# Fitting a minibinder to an HNH endonuclease

The starting design is a 93-residue minibinder that lays two helices against an HNH endonuclease family protein from Nocardia nova.

Target: MPRAPRKCPAEGCETRITGRAYCPEHTEVWAGSTRGADDAEWRRVRLRVLDRDDGRCWMCRGDGADTVDHLTPKAAGGSDGLDNLAAIHDRAWPHCHRAKTALDRLAMARRWPPDRYRSAIGKLCSDLRKRREIGPR

Starting design: VRRRAELLEDYYYFFLFVIFVIEDEDEAAELLREAAEVMAEDFAGLSPRQYELLERLLELFAEAVRARGRGGRGRRQRRIRRAFARFARALRA

A model of the two together, with the target as the first chain:
């Protein structure tokens, strides 16, 4: 019996699904669970987001992103849904995720106002784009 | 579920951002102070030697913020890189 697939309703998701409301990557219950216990599923989500974004980092806009970032951190209430995930450089130059992770930890620990956080993120994105254009040194 | 060495790398790249990109000196100093306080909480329970290496690294970052616009940038960066490497090795031991 052929499937009657349809696109997952989540923003930017191209997964075809049959007989469920969302694909496994966008199931709210699973998306909010501990990541360590589901390494294989998280790896699948990571590859999906990297493929969706064509390996383009959301911060520096360069190719070769090698991991996934939560746009809104989980500790700040961000979901594991694909609409809150974006490709980013971590081990690859310019290492956008490294600085962003520390910025996120700082902003949460010190309860920064949203405007302060957005301003800092904007400055960091601008710097990372410049580093991307200059190249590693 | 981040290891201490991975957290250190995150802070290293954040401090580079503060030193070289945040033009307002008061903002840079505030960011450095706030990050150092949070970083100290993240690395609570360090041995005396590990704590000493962390304090040295933080002192070098503070010096770099104060010294912006003056000569010697390359020398300061090399000192920071060496202090980072020493602390990173101590975290793995």
């Amino acid at each position: 019996m052929p499937r009657a697939p349809r696109k997952c309703p989540a923003e930017g998701c191209e997964t075809r699904i049959t007989g469920r409301a969302y694909c496994p990557e966008h199931t709210e219950v699973w998306a909010g669970s501990t990541r360590g216990a589901d390494d294989a599923e998280w790896r699948r989500v990571r590859l999906r987001v990297l493929d969706r974004d064509d390996g383009r980092c959301w911060m520096c806009r360069g190719d070769g992103a090698d991991t996934v970032d939560h746009l809104t951190p989980k500790a700040a209430g961000g979901s594991d849904g694909l609409d809150n995930l974006a490709a980013i450089h971590d081990r690859a130059w310019p290492h956008c995720h490294r600085a962003k992770t520390a910025l996120d930890r700082l902003a949460m620990a010190r309860r920064w106002p949203p405007d302060r956080y957005r301003s800092a993120i904007g400055k960091l994105c601008s710097d990372l784009r410049k580093r991307r254009e200059i190249g590693p040194r | 579920v981040r290891r201490r060495a991975e957290l250190l790398e995150d802070y290293y790249y954040f401090f580079l951002f503060v030193i070289f990109v945040i033009e307002d000196e008061d903002e840079a100093a505030e960011l450095l102070r706030e990050a150092a306080e949070v970083m100290a909480e993240d690395f609570a329970g360090l041995s005396p030697r590990q704590y000493e290496l962390l304090e040295r690294l933080l002192e070098l970052f503070a010096e770099a913020v104060r010294a912006r616009g003056r000569g010697g940038r390359g020398r300061r960066q090399r000192r920071i890189r060496r202090a980072f490497a020493r602390f990173a090795r101590a975290l793995r031991a």

The binder's first helix rests aromatic side chains on the target between His95 and Asp127. Its second helix sets hydrophobic residues against the target's Leu106, Ala109 and Trp112, and acidic ones against nearby arginines and a lysine.

All structures here are computed, so every effect on binding is a prediction, not a measurement. Each step mutates the best design so far and is compared with it.

## The two contact helices

What does L31Y+D42K do? Prediction: a large loss. Originally, binder Leu31 touches target Trp112, and binder Asp42 forms a salt bridge with target Arg105. Lysine could repel that arginine and tyrosine needs more room, but the mutant has no reliable pose in which to check either idea.

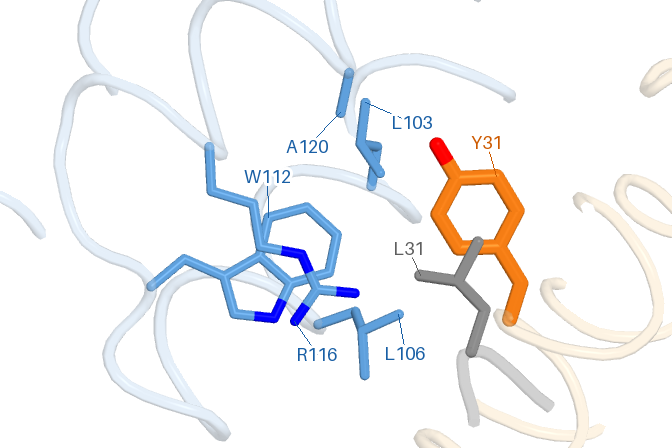
L31Y near target Leu103, Leu106 and Trp112, with the old side chain gray, the new one orange and target residues blue. Dashes in these pictures mark polar contacts in a single prediction; the text goes by what most predictions agree on, which may be fewer bonds.

How does E6D+E9I fare? Prediction: harmless, though not adopted. Binder position 6 still only grazes target Arg98, while Ile9 trades a salt bridge with that arginine for packing. The charge at position 9 appears dispensable.

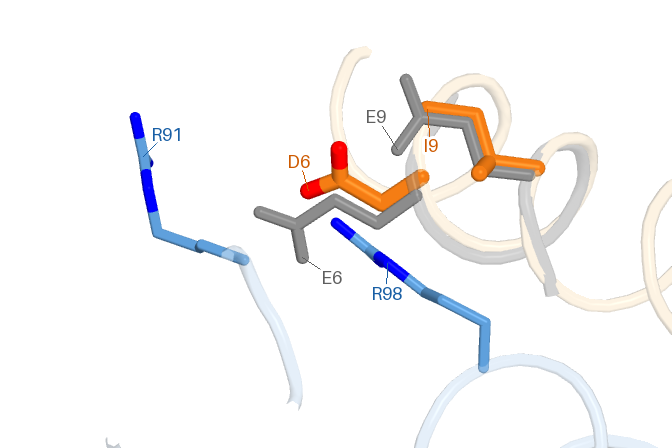
E9I and E6D beside target Arg91 and Arg98.

What about F14Y+L32F? Prediction: much weaker binding. Like phenylalanine, binder Tyr14 lies on target Ala102, Leu103 and Leu106, and position 32 makes no lasting target contact either way. Binder Glu30 loses its bridge to target Arg116, but that also happened in the previous step, so the contacts leave this loss unexplained.

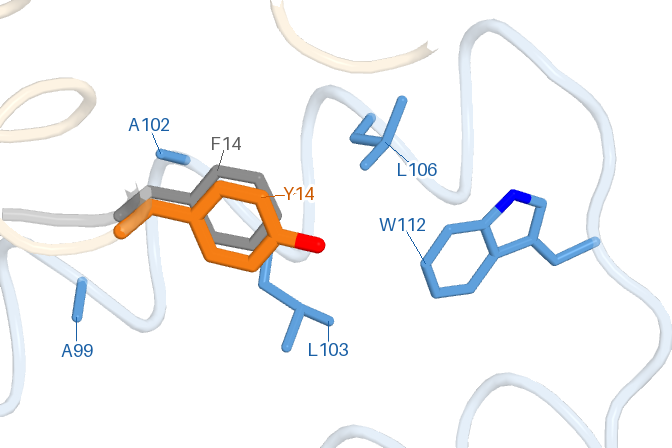
F14Y among target Ala102, Leu103 and Leu106.

And E6Q+Y13Q? Prediction: the effect is negative. Binder Gln6 loses touch with target Arg98. Gln13 keeps tyrosine's contacts with target His95, Arg98 and Ala99 and adds a hydrogen bond to Arg131. That bond may be poor compensation for a broad ring, though the lost charge at position 6 could also matter.

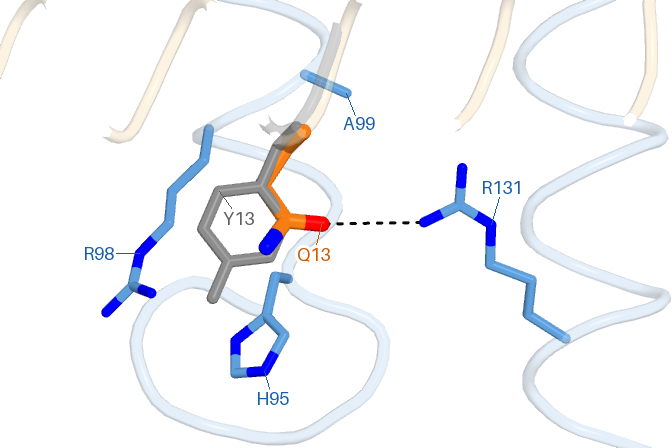
Y13Q near target His95, Arg98 and Arg131, with the old binder laid onto the new pose.

What comes of F14L+L31K? Prediction: far less likely to bind, with no dependable pose. Binder Phe14 and Leu31 normally cover the target's hydrophobic surface around Leu103, Leu106 and Trp112. Shrinking one and charging the other plausibly spoils that cover.

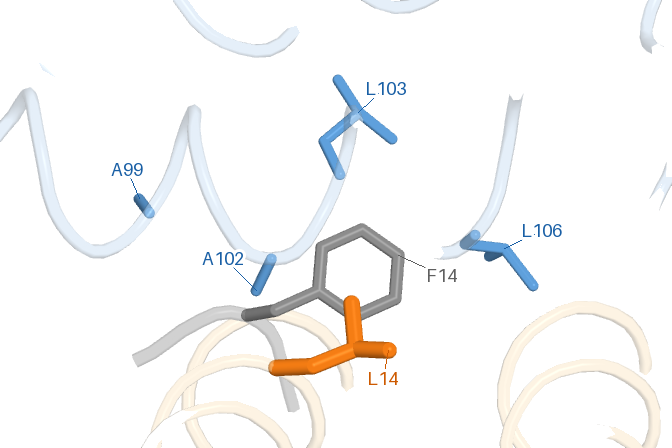
F14L beside target Ala102, Leu103 and Leu106.

## The first helix and its neighbors

How does Y13F+F17Y compare? Prediction: weaker binding. Without the hydroxyl, binder Phe13 keeps target His95 and Arg98 but leaves Ala99. Binder Tyr17 keeps target Leu124 and Asp127 but leaves Lys123, and binder Tyr11 slips off target Ala102. Either mutation could be responsible.

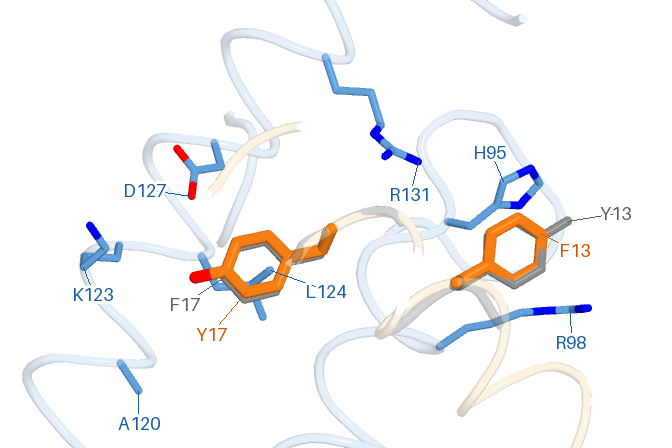
F17Y and Y13F near target His95, Arg98, Leu124 and Asp127, with the old binder overlaid on the new pose.

What follows from D10S+F17Y? Prediction: a gain, making this the best design so far. Binder Ser10 touches target Arg98 and Thr101 as aspartate did. Tyr17 again leaves target Lys123, but now hydrogen-bonds to Asp127, something phenylalanine's ring cannot do. Binder Phe14 also reaches target Ala99 as Tyr13 leaves it. The new bond may help, but the credit belongs to the pair, and both mutations carry forward.

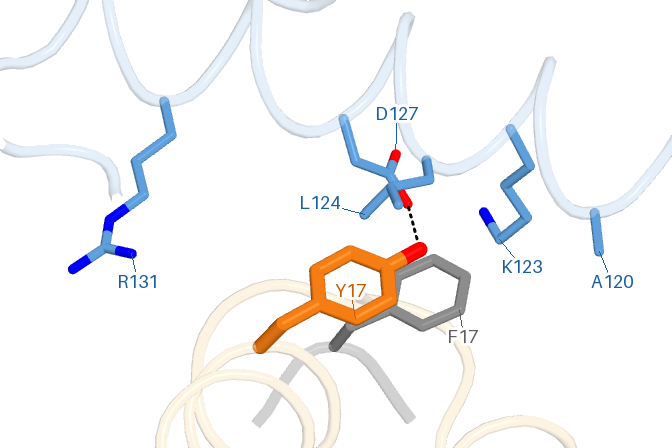
F17Y beside target Lys123, Leu124 and Asp127.

What does Y13L+E27Q bring? Prediction: a large loss, and no trustworthy pose. It removes the binder's ring against target His95 and Arg98, along with the charge that pairs with target Lys123. Either could be an important anchor.

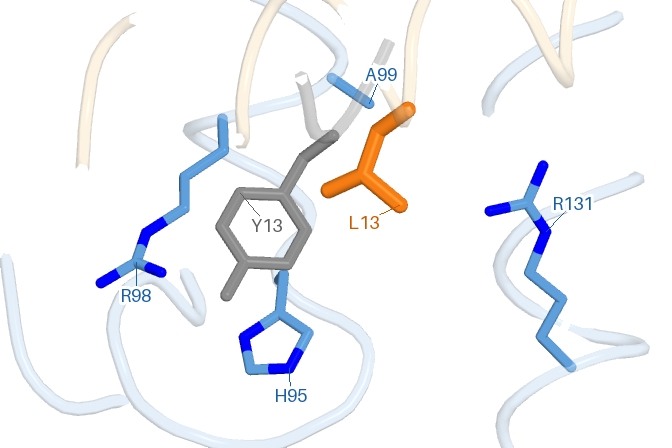
Y13L near target His95, Arg98 and Ala99.

And E6D+V18L? Prediction: tighter binding, so both mutations join the best design so far. Where glutamate only brushed target Arg98, binder Asp6 makes a salt bridge and a backbone hydrogen bond. Position 18 still has no steady target contact, though binder Ala35 now meets target Leu106. Asp6 made neither bond alongside E9I, so its value may depend on its surroundings.

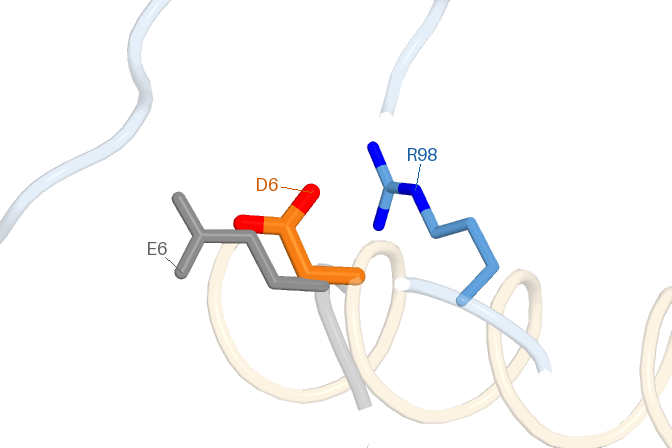
E6D beside target Arg98.

What happens with E9Y+S10L? Prediction: harmful. Binder Tyr9 gives up glutamate's packing and salt bridge with target Arg98. Leu10 also leaves Arg98, touching target Thr101 and Ala102 instead. Withdrawing both from that arginine may explain the result.

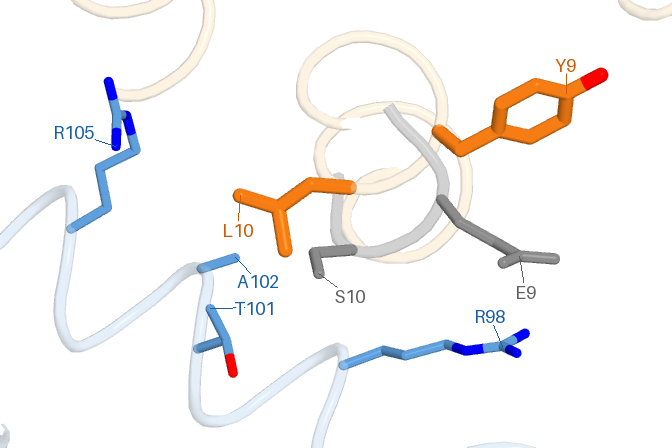
S10L and E9Y near target Arg98, Thr101 and Ala102.

How about E9R+D42E? Prediction: little change, and the pair is set aside. Binder Glu42 preserves aspartate's packing and salt bridge with target Arg105. Arg9 replaces attraction to target Arg98 with a nearby like charge, again suggesting that the bridge from position 9 is optional.

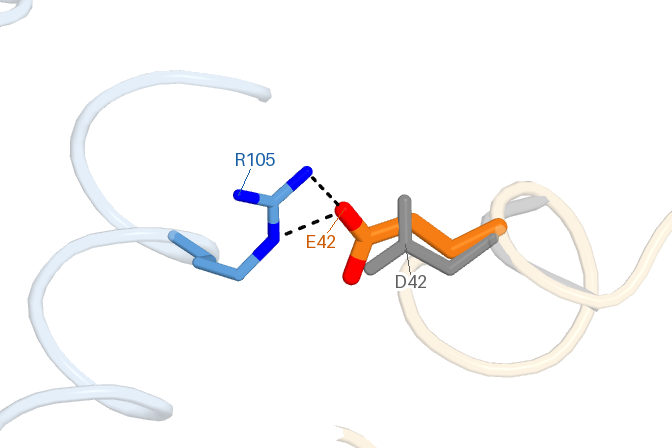
D42E beside target Arg105, with the old binder superimposed on the new pose.

Where does E9D+F14M lead? Prediction: less likely to bind. Binder Asp9 keeps the bridge to target Arg98 but no longer packs against it. Met14 holds target Ala102, Leu103 and Leu106 while losing Ala99. A flexible chain may fill this patch less well than a flat ring, although its effect is not isolated.

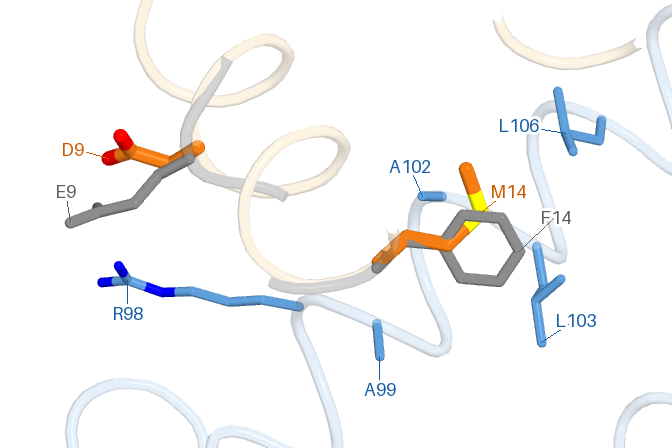
F14M and E9D near target Arg98, Ala99, Leu103 and Leu106.

## The connecting loop and surrounding contacts

What does S10W+I22H do? Prediction: a negative effect. Binder Trp10 adds target Arg105 to serine's contacts, and loop position 22 moves from grazing target Asp127 to packing against Lys123. Meanwhile, binder Phe14 loses target Leu106, and binder Glu34 loses its hydrogen bond to target Trp112. Extra bulk may shift the fit, but these contacts do not settle the cause.

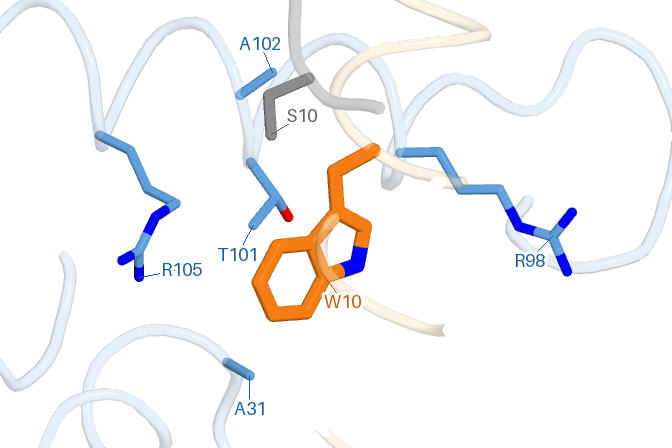
S10W near target Arg98, Thr101 and Arg105.

How does E23A+Q77S fare? Prediction: essentially neutral, and not kept. In the binder's loop, Ala23 sheds both a like-charge approach to target Asp127 and a salt bridge to Lys130, while gaining a backbone hydrogen bond to Asp127. These effects may cancel. Position 77, on the fourth helix, has no steady target contact in either form.

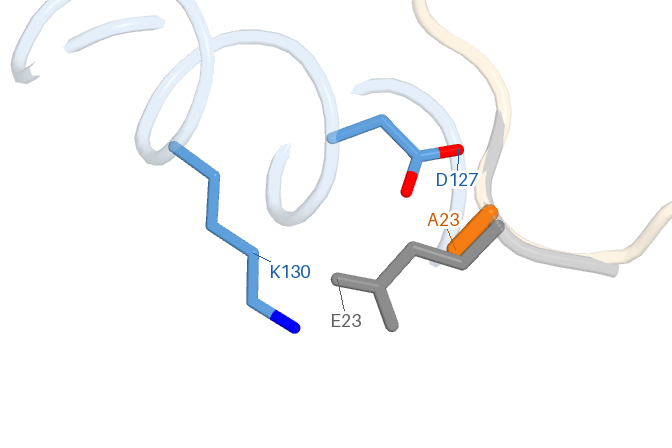
E23A beside target Asp127 and Lys130.

And E30K+D42E? Prediction: harmless, leaving the best design so far unchanged. By now binder Glu30 only skims target Arg116, so probably little is sacrificed when lysine loses that contact. Binder Glu42 again maintains the bridge to target Arg105.

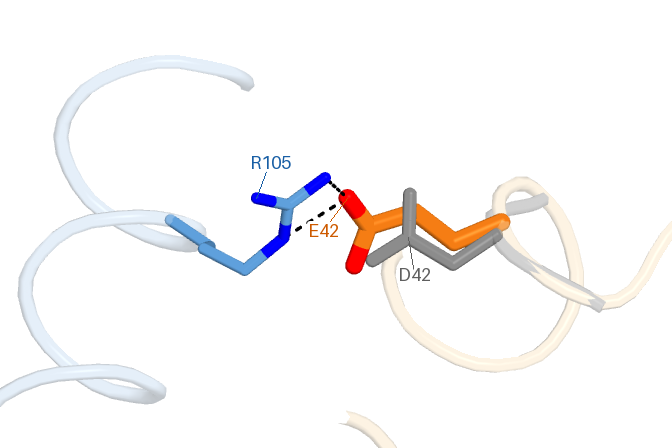
D42E against target Arg105, with the old binder laid onto the new pose.

## The hydrophobic patch and its charged rim

What results from F14V+E37W? Prediction: much weaker binding, with no reliable pose. Valine is probably too short to cover the target from Ala99 to Leu106 as binder Phe14 does. Tryptophan also removes the charge with which binder Glu37 bridges to target Arg110. The two effects cannot be separated.

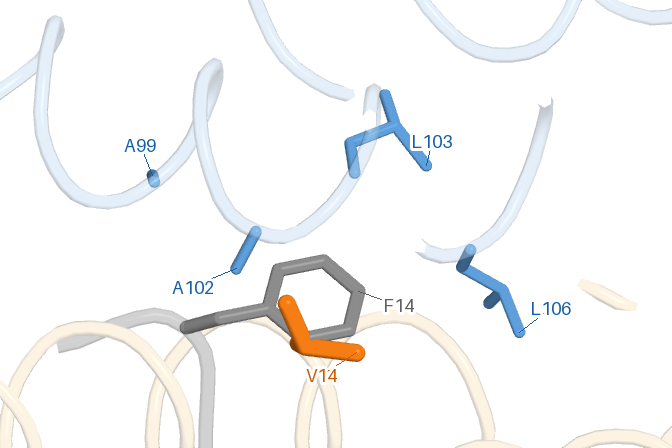
F14V near target Ala99, Ala102, Leu103 and Leu106.

What about F14Y+D42E? Prediction: no appreciable change, so it is not adopted. Binder Tyr14 covers target Ala99, Ala102 and Leu103, though not Leu106, and Glu42 keeps the bridge to target Arg105. Tyrosine is thus tolerated here, suggesting that the earlier loss with F14Y+L32F involved L32F or the different background.

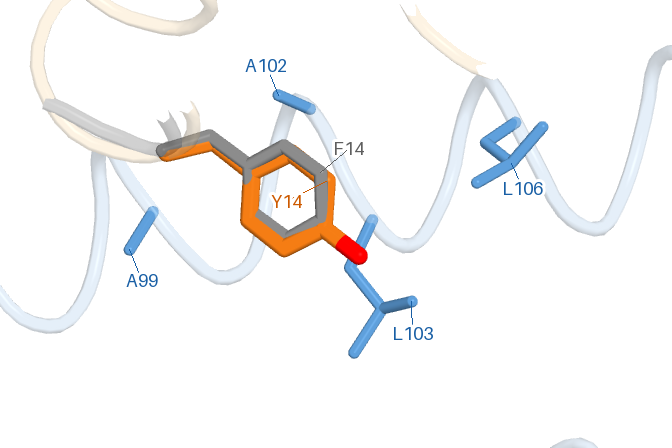
F14Y among target Ala99, Ala102, Leu103 and Leu106.

## The whole interface

The best design overall carries E6D+D10S+F17Y+V18L. It is predicted to bind much more tightly than the start, with a confidently modelled interface.

Final design: VRRRADLLESYYYFFLYLIFVIEDEDEAAELLREAAEVMAEDFAGLSPRQYELLERLLELFAEAVRARGRGGRGRRQRRIRRAFARFARALRA

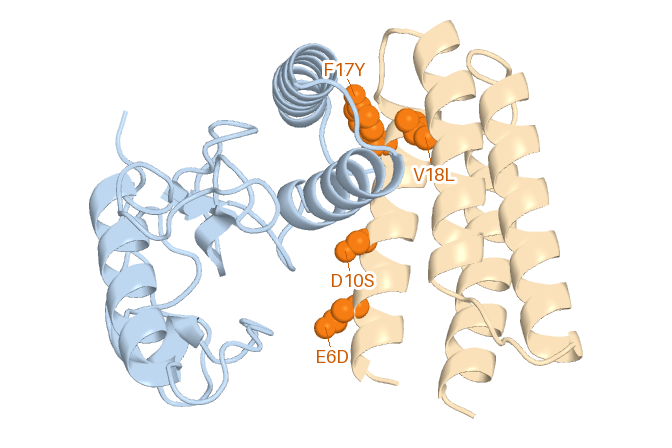
The final complex, with the target pale blue, the binder pale orange and side chains that differ from the start as orange spheres.

What does this target want? Since mutations came in pairs, single-position preferences are inferences. The predictions favor an aromatic ring at binder position 14 over the target's Ala99-to-Leu106 patch, with binder Leu31 and Val38 extending the hydrophobic cover. They favor tyrosine at 13 against target His95 and Arg98, and tyrosine at 17, paired with a small serine at 10, to hydrogen-bond with target Asp127.

Around that center, the favored binder is acidic: Asp6 (which arrived with Leu18) faces target Arg98, Asp24 and Glu27 face Lys123, Glu34 faces Arg116, Glu37 and Glu41 face Arg110, and either acid at 42 faces Arg105. Binder positions 9, 23 and 30 appear more forgiving.

The predictions argue against losing the ring at 14, replacing Tyr13, adding bulk at 10, putting tyrosine or lysine at 31, or removing the negative charge at 27, 37 or 42.